Designing a minibinder against an HTH cro/C1-type protein

The target, an HTH cro/C1-type domain-containing protein from Paracoccaceae, or possibly one domain of it: MAKLNKYLEAAKLGQAVFSESIGVTQATVSRLARGKMVPSLELALAIEVVTNGAVPVSSWVTPQPANPSSDIIQEAS

The starting binder, 77 residues long: SPLTEAEAIRQIRFMTRMVLRGRAGRRLSAADIATFRRFRREFRAAVRSGEIDPSKDMLYLIHGNVIEQVDRVLAAQ

A model of the two together, with the target as the first chain:
């Protein structure tokens, strides 16, 4: 369960009202809350704004790569 | 005019877009700032009159949160 789920439960704020607040469908909020998808950066920022930081962008951290020696990480552009 | 749930959601979405633009370093338009100031004035009046209570309704808590975020963005420009 994503941190968003805990926030919505504690806030007693329905997924339908929350979804309208951030401009997505209720189905999208359900998937986000259940950890079945990761939001885009723009959506993650909107969620952080409307939750006043209770659900920060960092709460959607992706898994780290596990392949250390056979791949050379390219320089950031 | 009453700050209905539907109107609050519309205002939250408008102001969240303002916050994201400001965080991206973009200048907010004079028209958007004037609209925001009207929303803030209406919200504050509704709280003072008791029409809404952000401490008891998370939708209006979100509304107040996003107002604060726009204030911060404008103060930084």
């Amino acid at each position: 369960m994503a941190k968003l789920n805990k926030y919505l439960e504690a806030a007693k704020l329905g997924q339908a009202v929350f979804s309208e607040s951030i401009g997505v469908t209720q189905a999208t909020v359900s998937r986000l809350a259940r950890g079945k998808m990761v939001p885009s950066l723009e959506l993650a920022l909107a969620i952080e704004v409307v939750t006043n930081g209770a659900v920060p962008v960092s709460s959607w951290v992706t898994p780290q790569p596990a392949n250390p020696s056979s791949d050379i990480i390219q320089e950031a552009s | 005019s009453p700050l209905t749930e539907a109107e609050a959601i519309r205002q939250i979405r408008f102001m969240t877009r303002m916050v994201l633009r400001g965080r991206a370093g973009r200048r907010l338009s004079a028209a958007d700032i004037a609209t925001f100031r009207r929303f803030r004035r209406e919200f504050r009046a509704a709280v003072r009159s008791g029409e809404i209570d952000p401490s008891k309704d998370m939708l209006y808590l979100i509304h107040g949160n996003v107002i604060e975020q726009v204030d911060r963005v404008l103060a930084a420009q």

The site includes the target's helical residues Tyr7, Ala11, Val17, Glu20, Ser21, Leu45, Ala46, Val49 and Val50, with Leu13, Gly23 and Asn52 in loops. The binder meets it with helix 1 (contacts from Ile9 to Arg23) and helix 3 (from Met58 to Gln69). Every structure and binding effect here is computed, not measured. Each trial swaps binder residues in the running best and is judged against it.

What happens with Arg13Ile/Leu59Phe/Ile62Met?

Result: The trio is predicted to destabilize the complex and is dropped. Arg13 lay against the target's Glu20, Ser21 and Gly23, but the shorter isoleucine reaches only Ser21. Phe59 keeps leucine's contact with target Val17, while Met62 leaves target Val50 for Leu13, Phe18 and Ser21. Either loss could matter.

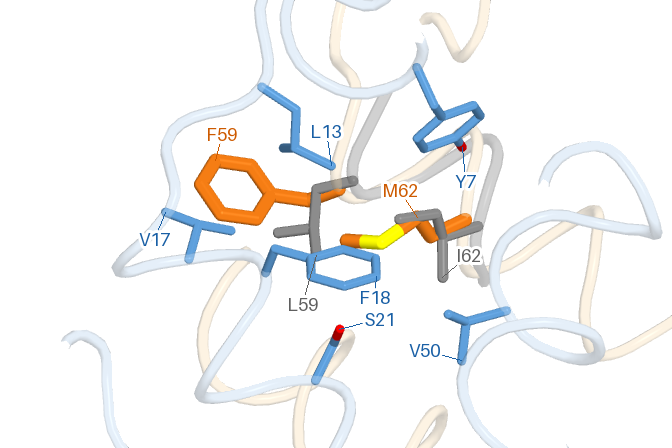
Ile62Met and Leu59Phe near target Leu13, Val17, Phe18, Ser21 and Val50, with old side chains gray, new ones orange and target residues blue. Each close-up shows one of several predicted models, with close polar atoms joined by dashes; the text goes by what most predictions agree on, which may be fewer bonds.

How does Ile9Lys/Leu20Glu/Ile62Asn fare?

Result: It is predicted to be severely damaging, and no reliable arrangement of the complex emerges. Ile9, Leu20 and Ile62 rested on the target's Glu20, Leu45 and Val50, respectively. Putting charged or polar groups against the last two, both hydrophobic, is a plausible cause.

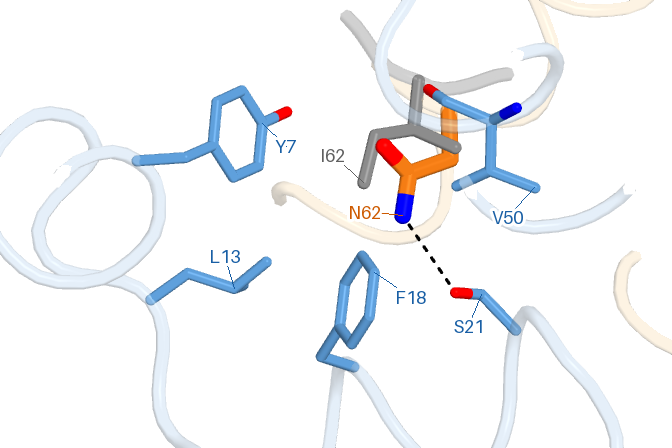
Ile62Asn near target Leu13, Phe18, Ser21 and Val50.

What about Asn65Tyr/Gln69Trp in helix 3?

Result: By the model, this design is far less likely to bind, and its placement is uncertain. Asn65 touched the target's Asn52, while Gln69 hydrogen-bonded to it and leaned on Val49. Two large rings may crowd this loop or forfeit that bond.

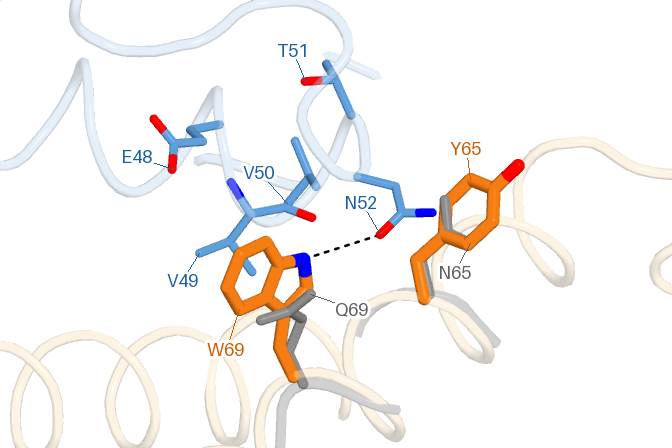
Gln69Trp and Asn65Tyr near target Val49, Val50 and Asn52.

What does Met58Ala do?

Result: It is predicted to stabilize the complex greatly and joins the running best. Alanine touches the target's Ala11 and Leu13, as methionine did. Elsewhere, binder Leu20 gains target Val49 and Gln69 hydrogen-bonds to its backbone, while Ile12 slips from target Ser21 and Val66 from Val50. A smaller nonpolar group may let the binder seat better.

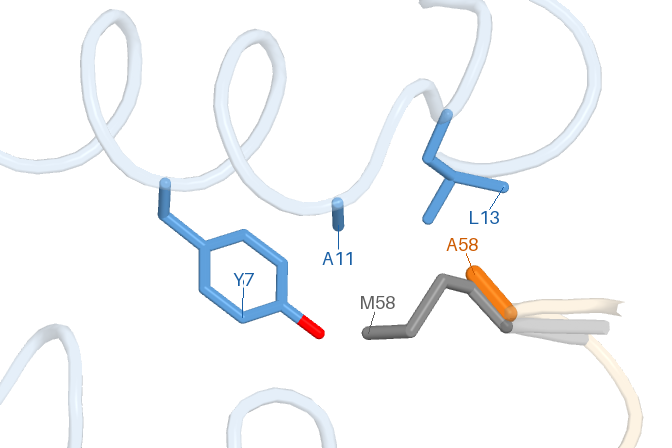
Met58Ala beside target Tyr7, Ala11 and Leu13.

How does the design respond to Ile12Arg/Gln69Pro?

Result: The pair is predicted to be highly damaging, leaving no dependable binding geometry. Ile12 only grazed the target's Ser21 and Val50, but Gln69 hydrogen-bonded to Asn52 and the Val49 backbone. Proline cannot donate those bonds and tends to disrupt helices, though the added arginine may share the blame.

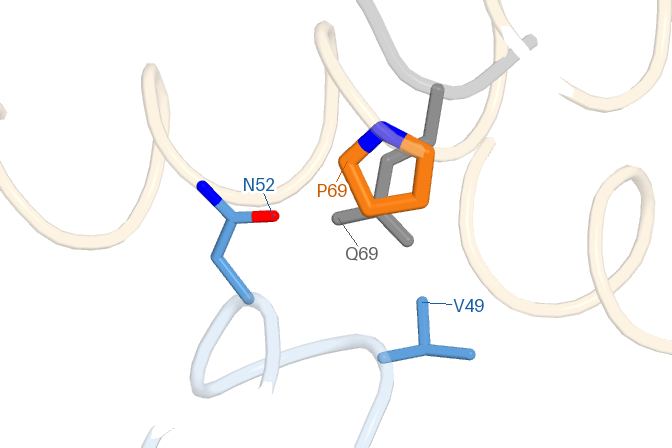
Gln69Pro beside target Val49 and Asn52.

What follows from Gln11Arg in helix 1?

Result: It is predicted to destabilize the complex sharply. Neither side chain touches the target consistently. Binder Leu20 and Gln69 lose their recently gained contacts with target Val49, while Ile12, Ile62 and Asn65 gain others. These shifts do not clearly explain so large an effect.

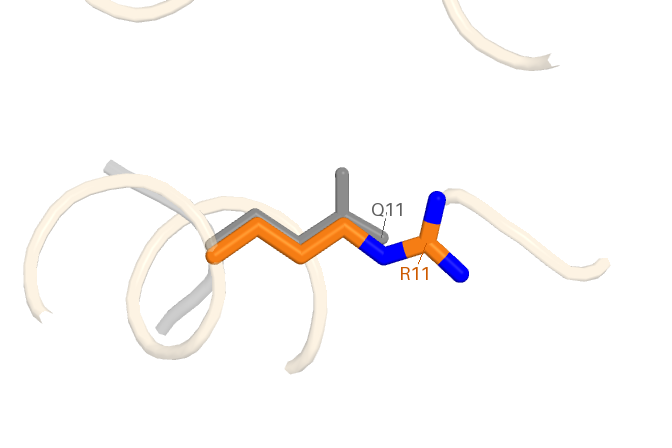
Gln11Arg, with no target residue near enough to draw.

Does Ile62Leu make a difference?

Result: It is predicted to be tolerated, with no clear change, so Ile62 stays. Leucine keeps target Val50 and adds Leu13. Binder Asn65, Val66 and Glu68 gain contacts around target Val50 and Asn52, but Leu20 and the Gln69 backbone bond let go of Val49. A similarly sized hydrophobic residue seems to serve equally well.

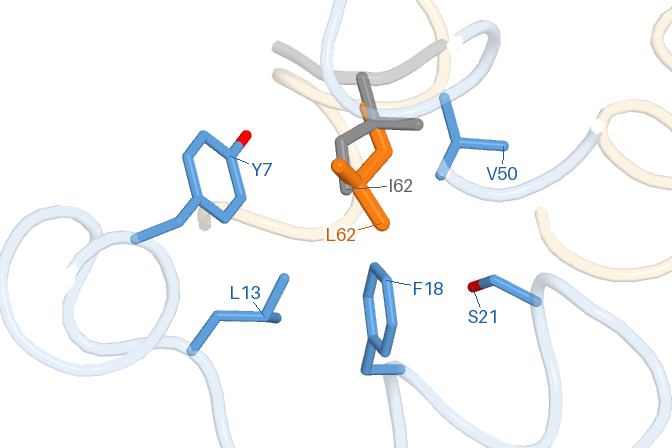
Ile62Leu near target Leu13, Phe18, Ser21 and Val50.

Where does Ile9Leu/Ile12Glu/Val66Thr lead?

Result: The binder is much less likely to bind, by the model, and cannot be placed with confidence. Ile9 touched the target's Glu20, Ile12 skimmed Ser21 and Val50, and Val66 sat on Val49. A charge and a hydroxyl beside those valines may be costly, but no swap is isolated.

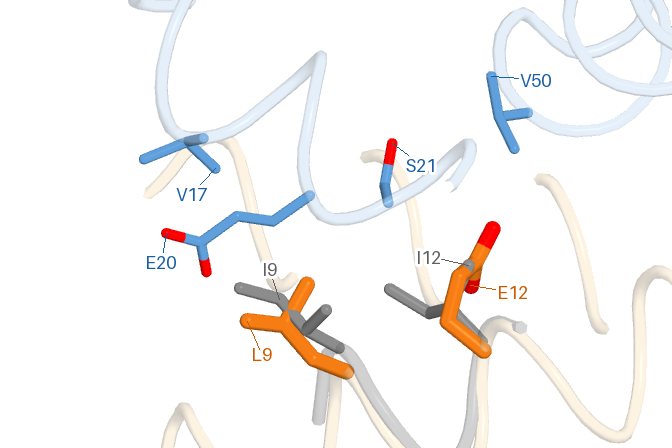
Ile9Leu and Ile12Glu near target Val17, Glu20, Ser21 and Val50.

What comes of Val19Asn/Leu59Ile?

Result: The pair is predicted to destabilize the complex strongly. Asn19 still meets target Val49, and Ile59 still meets Val17. Binder Ile12, Asn65 and Val66 gain contacts, but Leu20 leaves target Val49 and Gln69 loses its bond to that backbone. An amide may cover valine poorly, and branching near the backbone may make isoleucine an awkward substitute.

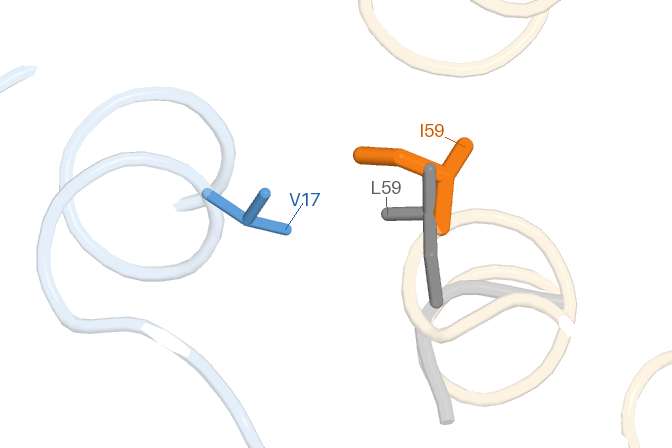
Leu59Ile beside target Val17.

And Leu20Phe/Val66Met/Gln69Asn?

Result: The combination is predicted to be very damaging, with no trustworthy position for the binder. All three original residues touched the target's Val49, and Leu20 also covered Leu45. Larger side chains at 20 and 66 may overfill the space, and asparagine may be too short for glutamine's hydrogen bonds.

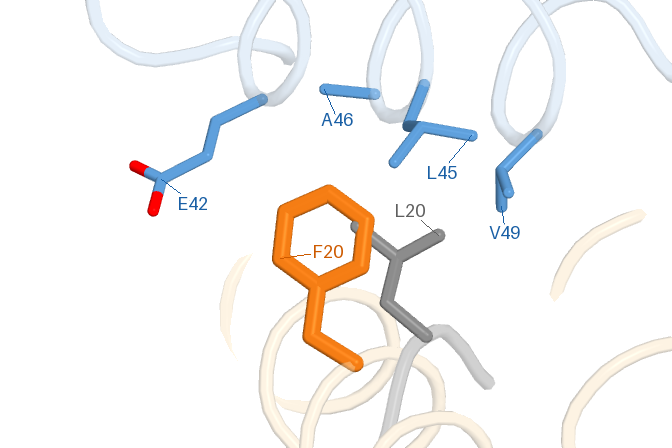
Leu20Phe near target Glu42, Leu45, Ala46 and Val49.

What is the effect of Arg13Lys?

Result: By the model, the binder becomes far less likely to bind. Arginine rested on the target's Ser21, whereas lysine merely brushes Glu20, Ser21 and Gly23. Both are positive, so arginine's broad, flat guanidinium tip seems to offer something beyond charge.

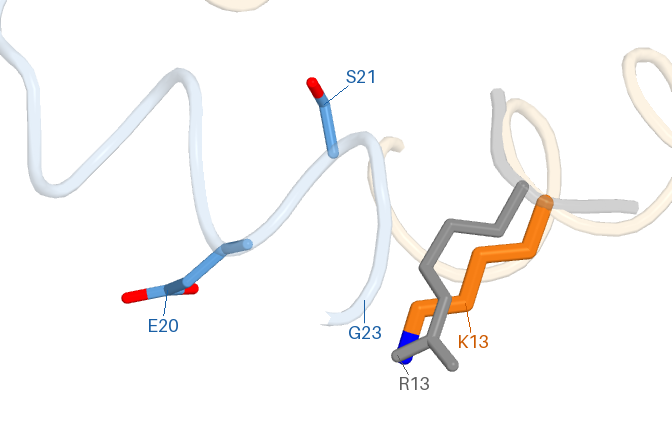
Arg13Lys beside target Glu20, Ser21 and Gly23.

How does Ile9Asn/Arg23Tyr/Ala58Pro turn out?

Result: It is predicted to be tolerated, roughly matching the running best, and is not kept. Asn9 retains target Glu20 and adds hydrogen bonds to Ser21. Tyr23 lies on target Leu45 and Val49, where arginine only grazed Glu48 and Val49. Pro58 keeps target Leu13 but loses Ala11. Meanwhile binder Arg13 trades target Ser21 for a bond to the Glu20 backbone, and Leu20 loses Val49. Gains and losses may cancel.

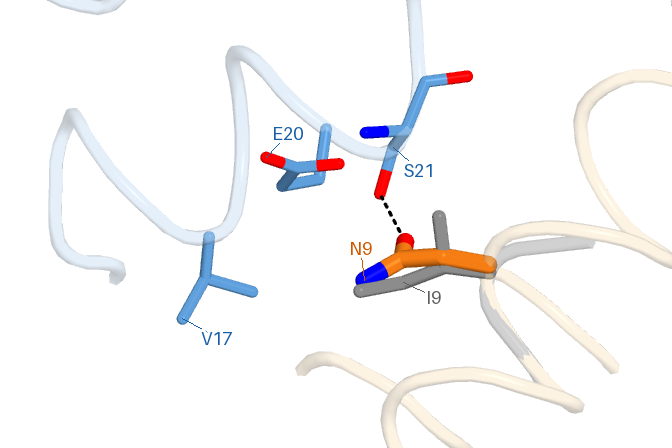
Ile9Asn beside target Val17, Glu20 and Ser21.

What happens with Arg13Met?

Result: A large destabilization of the complex is predicted. Like lysine, methionine gives up steady contact with target Ser21 and only skims it, Glu20 and Gly23. A long, flexible chain apparently cannot replace the guanidinium group.

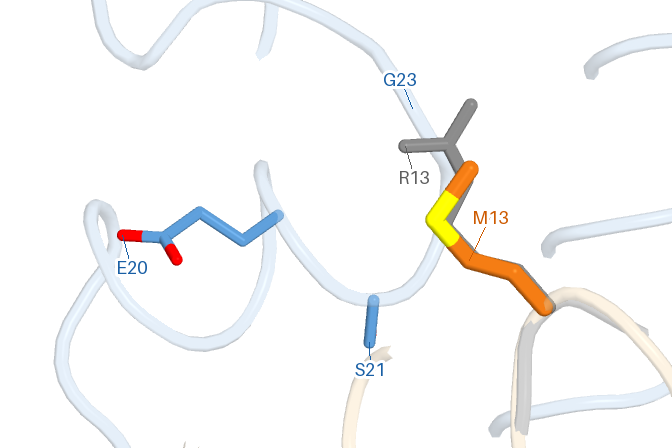
Arg13Met beside target Glu20, Ser21 and Gly23.

What about Leu61Asn/His63Gln in helix 3?

Result: The pair is predicted to be advantageous, and both swaps enter the running best. Neither position has a lasting target contact before or after, so contacts do not explain the gain. The effect may lie within the binder, and neither swap can be credited alone.

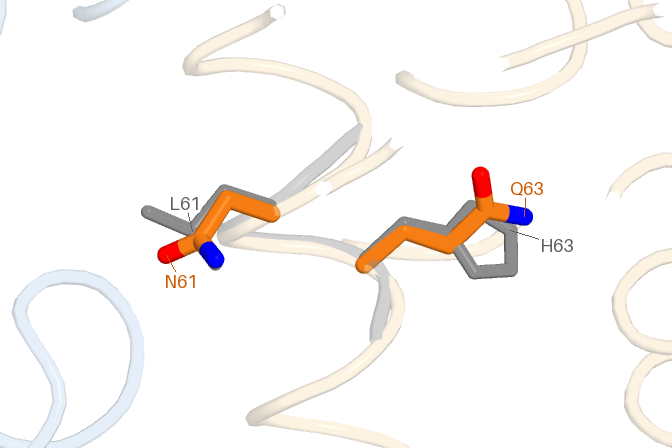
Leu61Asn and His63Gln, with no target residue near enough to draw.

What does Ala58Ser do?

Result: It is predicted to be strongly damaging. Serine hydrogen-bonds to the backbone of target Ala11 but gives up alanine's packing against Ala11 and Leu13, and binder Leu20 loses target Val49. The new bond probably cannot repay the cost of drawing a hydroxyl out of water and losing nonpolar contact.

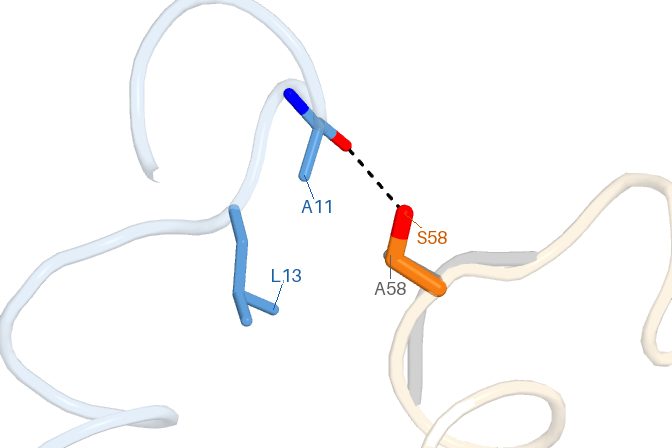
Ala58Ser beside target Ala11 and Leu13.

How does Arg13Asn/Ile62Phe fare?

Result: This design is less likely to bind, by the model, and is set aside. The binder docks differently. Position 13 leaves the target's Ser21 and Gly23 to hydrogen-bond with its Ser58. Position 62 leaves target Val50 for a patch including Val38, Pro39, Leu41, Val57 and Trp60. Losing arginine, adding a bulky ring, or both may disfavor the original fit.

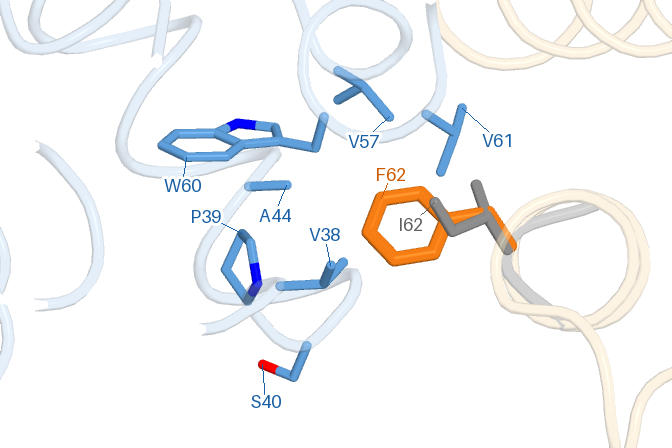
Ile62Phe near target Val38, Pro39, Val57 and Trp60, with the old binder laid onto the new pose.

What follows from Ile9Leu/Ala30Glu/Asn65Gly?

Result: The set is predicted to stabilize the complex and is carried forward. Leu9 keeps target Glu20 and adds Ser21, and binder Arg13 gains a hydrogen bond to the Glu20 backbone. Gly65 gives up target Asn52, while position 30, in helix 2, has no steady contact either way. A closer fit along helix 1 may help, though no swap is isolated. Ile9Leu also appeared with Ile12Glu/Val66Thr, which suggests those partners caused that predicted loss.

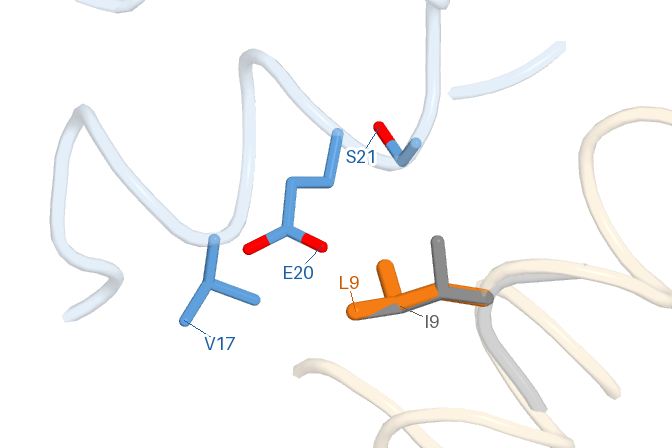
Ile9Leu beside target Val17, Glu20 and Ser21.

The overall best design carries Ile9Leu/Ala30Glu/Met58Ala/Leu61Asn/His63Gln/Asn65Gly. Its interface is modelled with confidence, and it is predicted to be far more likely to bind than the start.

Its sequence: SPLTEAEALRQIRFMTRMVLRGRAGRRLSEADIATFRRFRREFRAAVRSGEIDPSKDALYNIQGGVIEQVDRVLAAQ

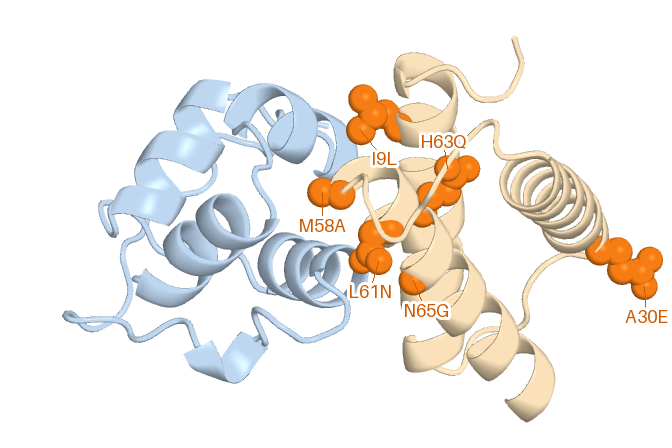
The whole final complex, target pale blue and binder pale orange, with side chains that differ from the start as orange spheres.

What does this target want from a binder? The predictions favor hydrophobic cover for its Leu45, Ala46, Val49 and Val50, supplied by binder Thr16, Val19, Leu20, Ile62 and Val66, with leucine also acceptable at 62. Beside that patch, they favor Gln69, which hydrogen-bonds to target Asn52 and the Val49 backbone. Designs that put polar groups at 19, 20, 62 or 66, enlarged those side chains or replaced Gln69 all scored lower, although these swaps always came in combinations.

Single swaps give the clearest advice. Against target Ala11 and Leu13, the predictions favor small, nonpolar alanine at binder position 58, and argue against methionine or serine. Against target Glu20 and Ser21, they favor arginine at 13 over lysine or methionine, with Leu9 and Ile12 packed alongside in the best design. Positions outside the interface deserve care too: the predictions favor Asn61 and Gln63 as a pair and warn against arginine at 11.